User: A lone histidine sits on a helix in a largely uncharged patch of my target, a DUF4286 family protein from Sphingomonadaceae. What makes a nanobody better against this site?

The target is: MASYILVVPSNAKPGQDEEYNRWYDDTHLGDLLAIPGVTKGRRFNADPASPSPPEANYLAIYEIEAEDGAEVLAELGRRAQAGEMEISPTLDTASARMMLYKAR

The starting nanobody is: QVQLQESGGGLVQAGGSLRLSCAASGRDFDDLNFAWFRQTPGKEREFVAAILSFGQFRLYADSVKGRLTISRGNAKNTVSLQMNVLKPDDTAVYYCAASEDNRPAKYDYWGQGTQVTVSS

Predicted starting complex, target first:
């Protein structure tokens, strides 16, 4: 068993932040938390105090407990490909990154 | 309205490599999920690989894992399928397909296909 975080910066499409945030908060976080191994999820705004520009305006961080974090990501991809997760048309999908870090 | 054009097919010897490309036009490339399917005569179309717009997830059929790599070239609005260690069983017509970013399971857009032939 190992601990990971999944770091997911993304943007809304221009002018669509309100609906994007509603979908993310009301639907998307829950869909990620339903994946076996995902234990927590929290969202953050880019902050103007940041010394370097954040990669995107919004960030989600998920905590994962699993023997192999790659299998958690594979299940996420399978659900997305199968249409089992709602993906809002307000998400700028090209901006989205998914970065996995393992606890030291 | 999305138009897809495959290229890069051809004849290759077993053990060789081939790179297929799919050029997309008519819509914002970044708003699309892409997949490759293949079909041999008399058989149903078989999923090969997908690259989702969300998170840039890459998915592969078990039969091709480790030998084929899907990638996305945003600067050229192309999707590629790098095919290594080719086998006669990989002989098929390969199709590029696309879906809307919020409907990744619904491939509404298809190319005409490109023939890949692997000789022993």
């Amino acid at each position: 068993m190992a601990s990971y975080i999944l770091v997911v910066p993304s943007n809304a499409k221009p002018g669509q932040d309100e609906e994007y945030n509603r979908w993310y908060d009301d639907t998307h976080l829950g869909d990620l938390l339903a994946i076996p191994g995902v234990t927590k999820g929290r969202r953050f705004n880019a902050d103007p105090a940041s010394p370097s520009p954040p990669e995107a305006n919004y960030l989600a961080i998920y905590e994962i407990e699993a023997e192999d974090g790659a299998e958690v990501l594979a299940e996420l991809g399978r659900r997305a490909q199968a249409g089992e997760m709602e993906i809002s048309p307000t998400l700028d999908t090209a901006s989205a990154r998914m970065m996995l870090y393992k606890a030291r | 309205q999305v138009q897809l054009q495959e290229s890069g097919g051809g004849l290759v010897q077993a053990g060789g490599s081939l790179r297929l490309s799919c050029a997309a036009s008519g819509r914002d490339f970044d708003d699309l999920n892409f997949a490759w399917f293949r079909q041999t005569p008399g058989k149903e179309r078989e999923f090969v690989a997908a690259i989702l717009s969300f998170g840039q997830f890459r998915l592969y059929a078990d039969s091709v894992k480790g030998r084929l790599t899907i990638s996305r070239g945003n600067a050229k609005n192309t999707v590629s399928l790098q095919m290594n260690v080719l086998k006669p069983d990989d002989t098929a017509v390969y199709y590029c397909a696309a879906s809307e970013d919020n409907r990744p399971a619904k491939y509404d857009y298809w190319g005409q296909g490109t023939q890949v032939t692997v000789s022993s």

Model: All structures and outcomes here are computed, and none is confirmed by experiment. Each design is compared with the reference, the best so far, initially your starting nanobody, which the prediction cannot place reliably on the target. Numbering runs sequentially along each chain, without an antibody scheme.

User: What does Leu59→Pro do in the nanobody's CDR2?

Model: It ranks worse. Proline restricts the backbone and removes an amide hydrogen, but neither version docks convincingly, so contacts cannot explain the drop.

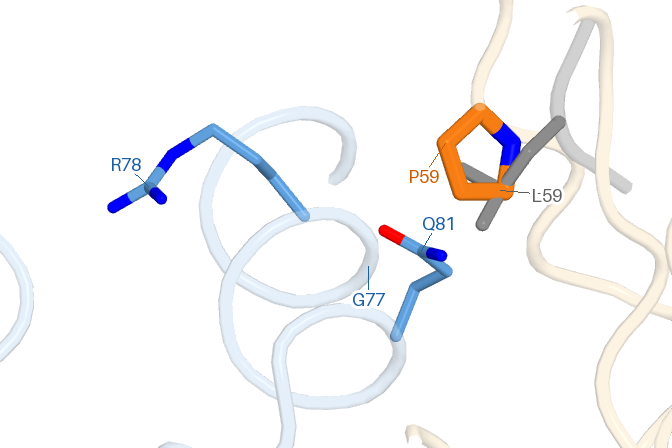
Leu59→Pro, with the old side chain gray, the new one orange, and target residues Gly77, Arg78 and Gln81 blue. Throughout, dashed lines are the polar contacts of just the one model drawn; the discussion ignores those that don't recur across predictions.

User: And Tyr107→Thr, in CDR3?

Model: This design also ranks worse. A small polar side chain replaces an aromatic one, and the placement stays uncertain.

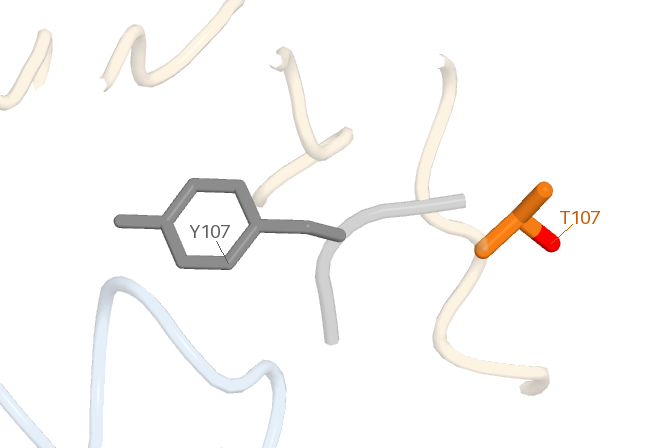
Tyr107→Thr, with the old binder laid onto the new pose and no target residue close enough to draw.

User: What about Phe54→Gly in CDR2?

Model: The ranking is worse. Glycine gives up the ring and loosens the backbone, with no dependable interface before or after.

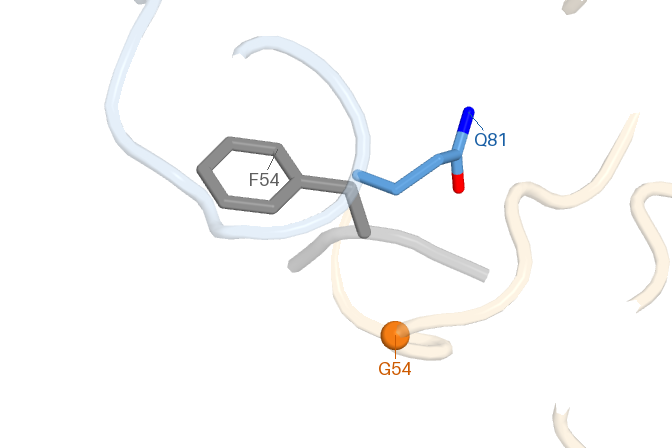
Phe54→Gly near target Gln81, with the old binder laid onto the new pose.

User: Suppose the edit is Phe54→His.

Model: That ranks worse too. Histidine offers a smaller, more polar ring, but there are still no trustworthy contacts to interpret.

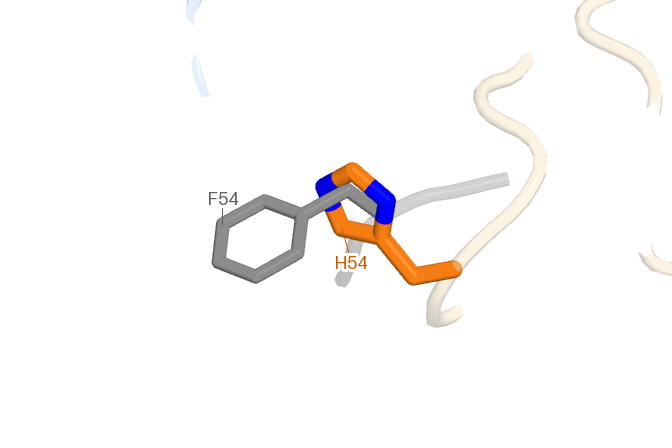
Phe54→His, with the old binder laid onto the new pose and no target residue within drawing range.

User: How does Phe57→Arg fare, also in CDR2?

Model: Worse again. Trading a hydrophobic ring for a positive charge leaves the docking unresolved, so the starting nanobody remains the reference.

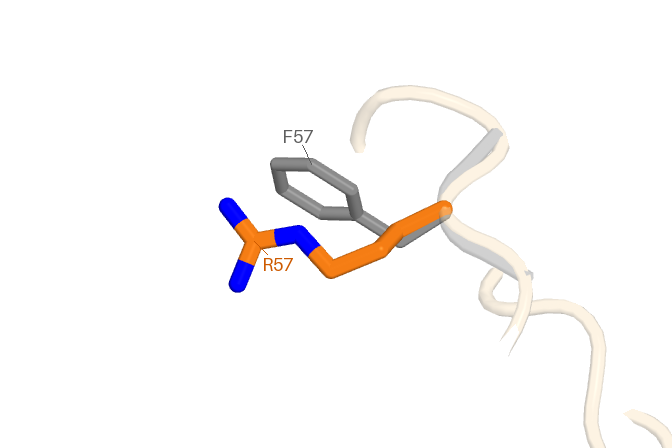
Phe57→Arg, with the old binder laid onto the new pose and no target residue near enough to show.

User: What happens with Leu59→Val?

Model: It ranks far better and becomes the reference. The nanobody now takes a defined position, with Val59 resting against Gly77 and Gln81 on a target helix. Glycine's lack of a side chain lets a partner approach closely, and compact valine may fit there better than the longer leucine, without proline's backbone constraint.

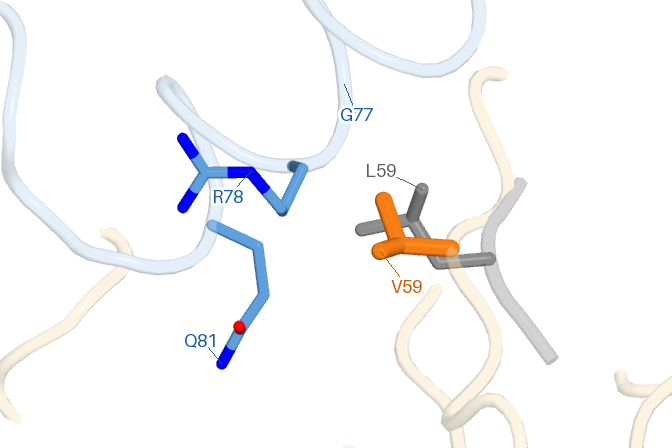
Leu59→Val beside target Gly77, Arg78 and Gln81.

User: With Val59 in place, what about Phe54→Tyr?

Model: This ranks far better, so Tyr54 is carried forward. Phenylalanine touches only the target's Thr93 and Met98. Tyrosine keeps both, adds His28, Ile87, Leu91 and Ala96, and hydrogen-bonds to His28, the histidine you mention. Its hydroxyl probably anchors the ring within this mostly hydrophobic pocket.

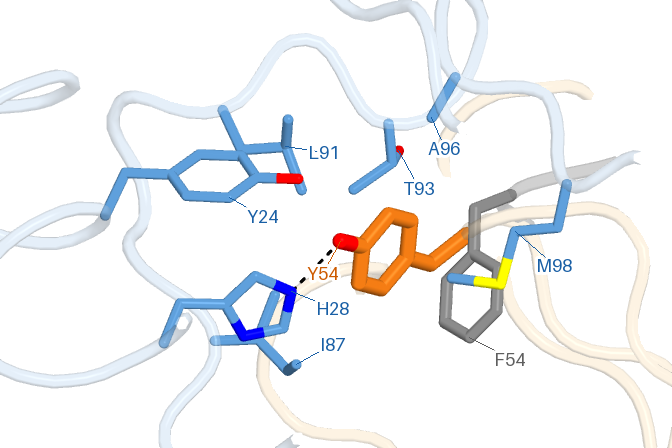
Phe54→Tyr among target Tyr24, His28, Ile87, Leu91, Thr93, Ala96 and Met98.

User: How about Tyr107→Asp?

Model: The design ranks far worse. In the reference, Tyr107 hydrogen-bonds to the target's Gln81; with aspartate, the whole placement becomes unreliable. Aspartate, like threonine earlier, may be too short to stand in for tyrosine.

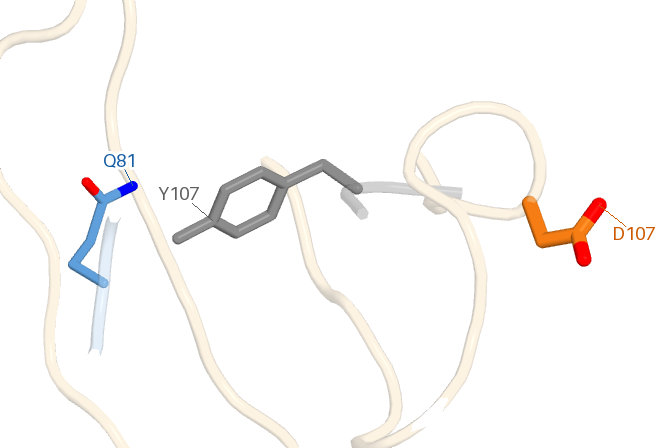
Tyr107→Asp near target Gln81, with the variant laid onto the earlier design's pose.

User: What does Ala105→Gln do in CDR3?

Model: It ranks about the same and is not kept. Alanine touches the target's Ala82, while glutamine also reaches Gly83, and the nanobody's Pro104 picks up target Ile87. The extra contact brings no evident benefit.

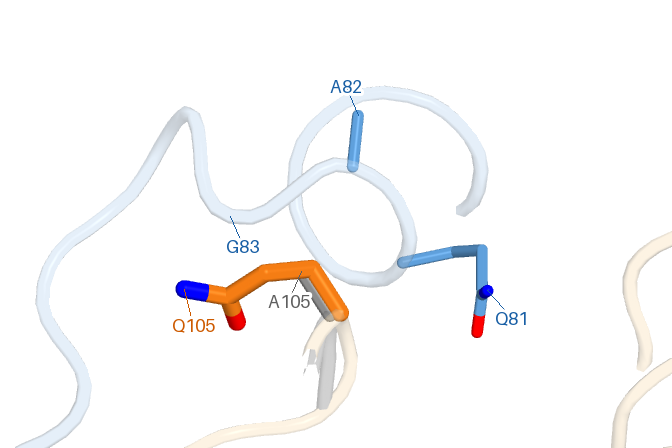
Ala105→Gln beside target Gln81, Ala82 and Gly83.

User: And Tyr54→Lys?

Model: That ranks far worse. The nanobody shifts, and lysine meets only the target's Ala94, abandoning the pocket and the bond to His28. The nanobody's Ser53 also loses its hydrogen bond to target Thr93. A flexible, charged chain seems a poor substitute for a ring in these nonpolar surroundings.

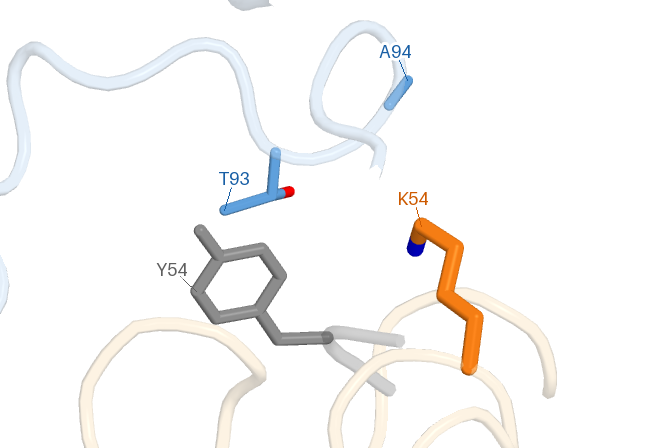
Tyr54→Lys near target Thr93 and Ala94, with the old binder laid onto the new pose.

User: Where does Phe57→Leu land?

Model: It ranks better, and Leu57 joins Val59 and Tyr54 in the reference. Phenylalanine lies against the target's Leu73, Leu76, Gly77 and Met98; leucine retains all but Leu73. Losing a contact does not explain a gain, though a smaller hydrophobic group may settle more comfortably against the helix.

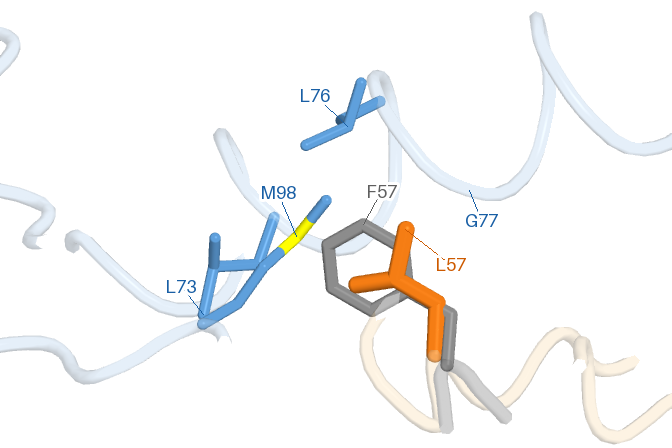
Phe57→Leu against target Leu73, Leu76, Gly77 and Met98.

User: What is the effect of Ala105→Gln on this reference?

Model: The ranking is again essentially unchanged, so alanine stays. This time glutamine exchanges contact with the target's Ala82 for Gly83, suggesting that it has room but no preferred partner.

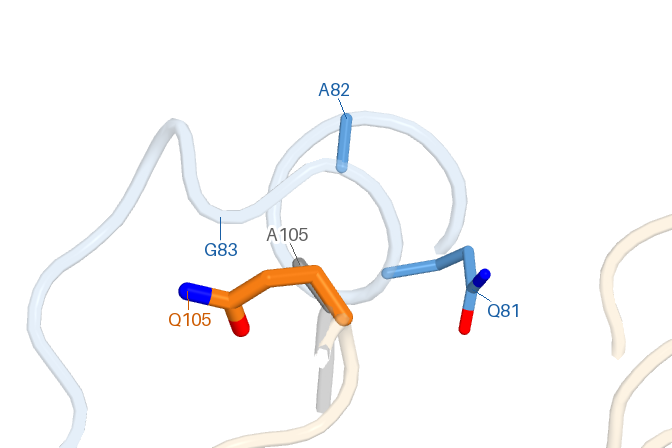
Ala105→Gln with target Gln81, Ala82 and Gly83.

User: What about Asn102→Ser in CDR3?

Model: It ranks level with the reference and is not adopted. Asparagine touches the target's Ile87 and Pro89, the shorter serine only Pro89. Elsewhere, the nanobody's Lys65 gains a salt bridge to target Glu71. These changes may cancel, or neither may matter much.

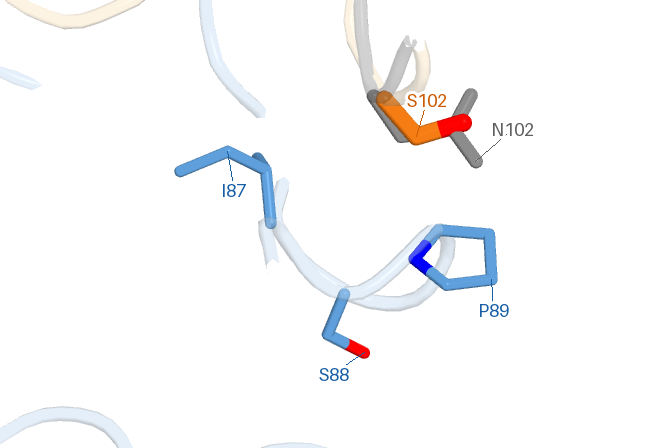
Asn102→Ser beside target Ile87, Ser88 and Pro89.

User: And its neighbor, with Asp101→Ile?

Model: This one ranks far worse. Aspartate touches and hydrogen-bonds to the target's Thr93; isoleucine contacts Thr93 and Ile87 but cannot make that bond. On the nanobody, Ser53 loses its own bond to Thr93, Tyr54 loses touch with Thr93, and Asn102 with Ile87.

The nanobody's Asp31 and the backbone of Asp30 bond to Thr93 instead, and Asp31 forms a salt bridge with target Lys13, without rescuing the design. Asp101 appears to organize the contacts around Thr93.

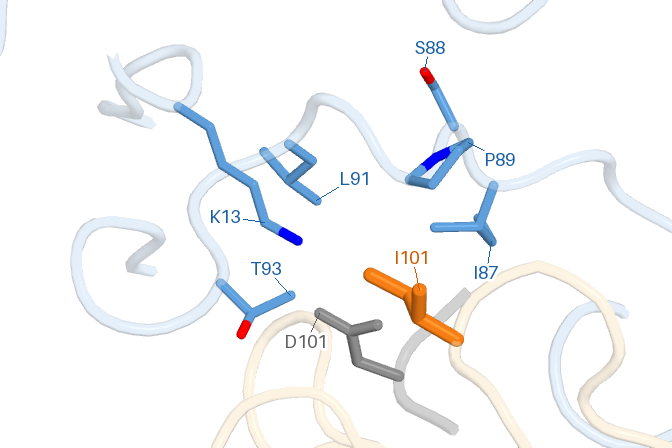
Asp101→Ile among target Lys13, Ile87, Pro89, Leu91 and Thr93.

User: How does Ala105→Arg compare?

Model: It ranks far worse. Arginine keeps alanine's contact with target Ala82, adds Gln81 and hydrogen-bonds to the Ala82 backbone. However, the nanobody's Tyr54, Asn102 and Pro104 lose contact with target Thr93, Ile87 and Ala80, respectively. Since glutamine is tolerated, arginine's extra length or charge may be what unsettles the interface.

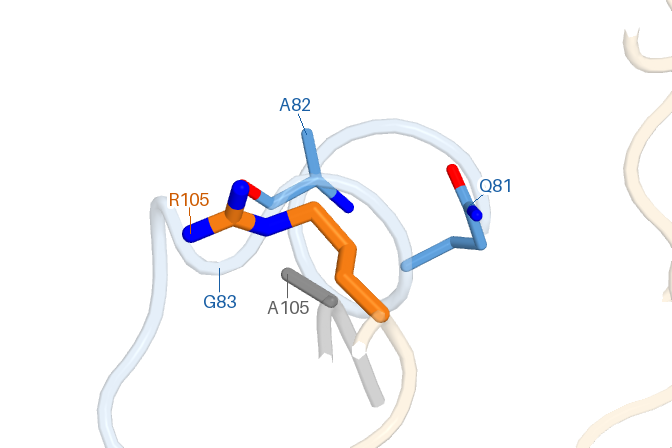
Ala105→Arg beside target Gln81, Ala82 and Gly83.

User: What comes of Gly55→Asn in CDR2?

Model: The result ranks far worse. Glycine just grazes the target's Thr93, Ala96 and Met98. Asparagine presses against Met98, while the adjacent Tyr54 loses both Thr93 and Met98. A side chain here probably crowds the tyrosine or alters the loop's turn.

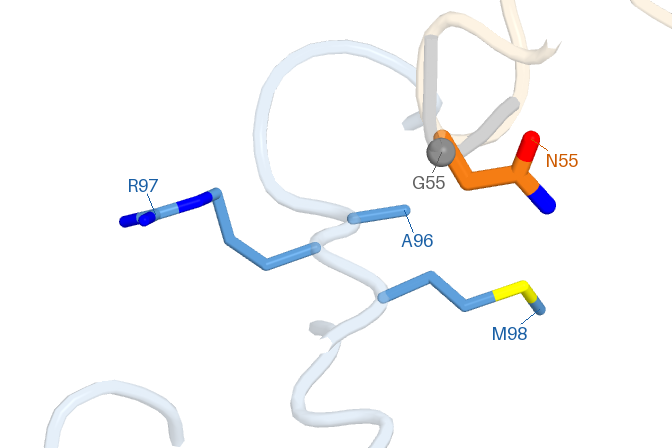
Gly55→Asn next to target Ala96, Arg97 and Met98.

User: And Ser99→Ala, in CDR3?

Model: It ranks worse. Neither residue touches the target consistently, although the nanobody's Asn102 loses contact with target Ile87. The serine hydroxyl may help shape CDR3, but the contacts do not settle the cause.

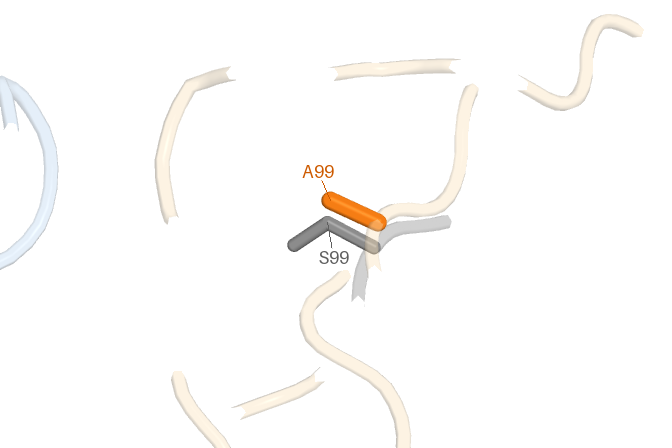
Ser99→Ala, with no target residue close enough to draw.

User: What does Leu57→Asn do?

Model: That design ranks far worse. Leucine sits snugly against the target's Leu76, Gly77 and Met98, whereas asparagine only brushes them. Although similar in size, its polar amide is likely a poor match for this greasy surface.

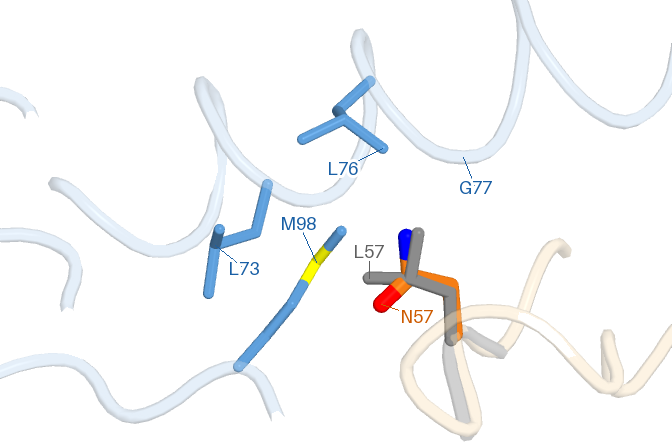
Leu57→Asn near target Leu73, Leu76, Gly77 and Met98.

User: Which design is best overall?

Model: The one combining Leu59→Val, Phe54→Tyr and Phe57→Leu, all in CDR2. It ranks far better than the start and has a confidently predicted interface.

Its sequence is: QVQLQESGGGLVQAGGSLRLSCAASGRDFDDLNFAWFRQTPGKEREFVAAILSYGQLRVYADSVKGRLTISRGNAKNTVSLQMNVLKPDDTAVYYCAASEDNRPAKYDYWGQGTQVTVSS

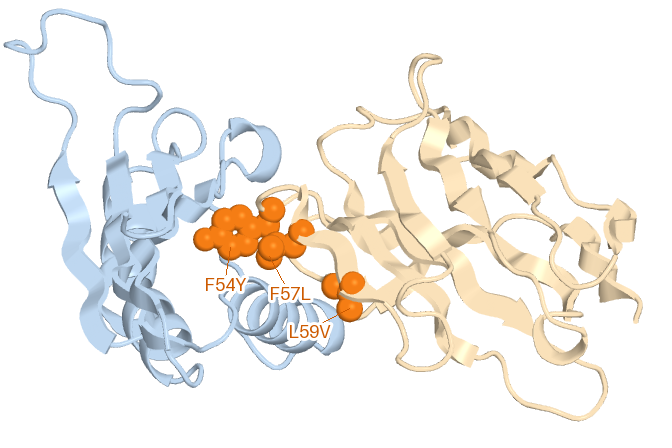
The final complex, with the target pale blue, the binder pale orange, and side chains that differ from the start as orange spheres.

User: So what does this target want from a binder?

Model: The predictions favor a closely fitting, largely hydrophobic CDR2. That means tyrosine at 54 to fill the pocket and bond to target His28, glycine beside it at 55, and leucine at 57 and valine at 59 against the helix bearing target Gly77.

They also favor specific polar partners: the nanobody's Ser53 and Asp101 for target Thr93, and Tyr107 for target Gln81, with serine retained at 99. The nanobody's Phe47, Leu52 and Pro104 add contacts around target Ala80 and Gln81, though no edit tests them. Binder position 102 accepts asparagine or serine, and 105 alanine or glutamine.

The predictions argue against lysine at 54, asparagine at 55, polar residues at 57, isoleucine at 101, arginine at 105 and short replacements for Tyr107. New contacts tend not to pay when they displace those around Tyr54 and target Thr93.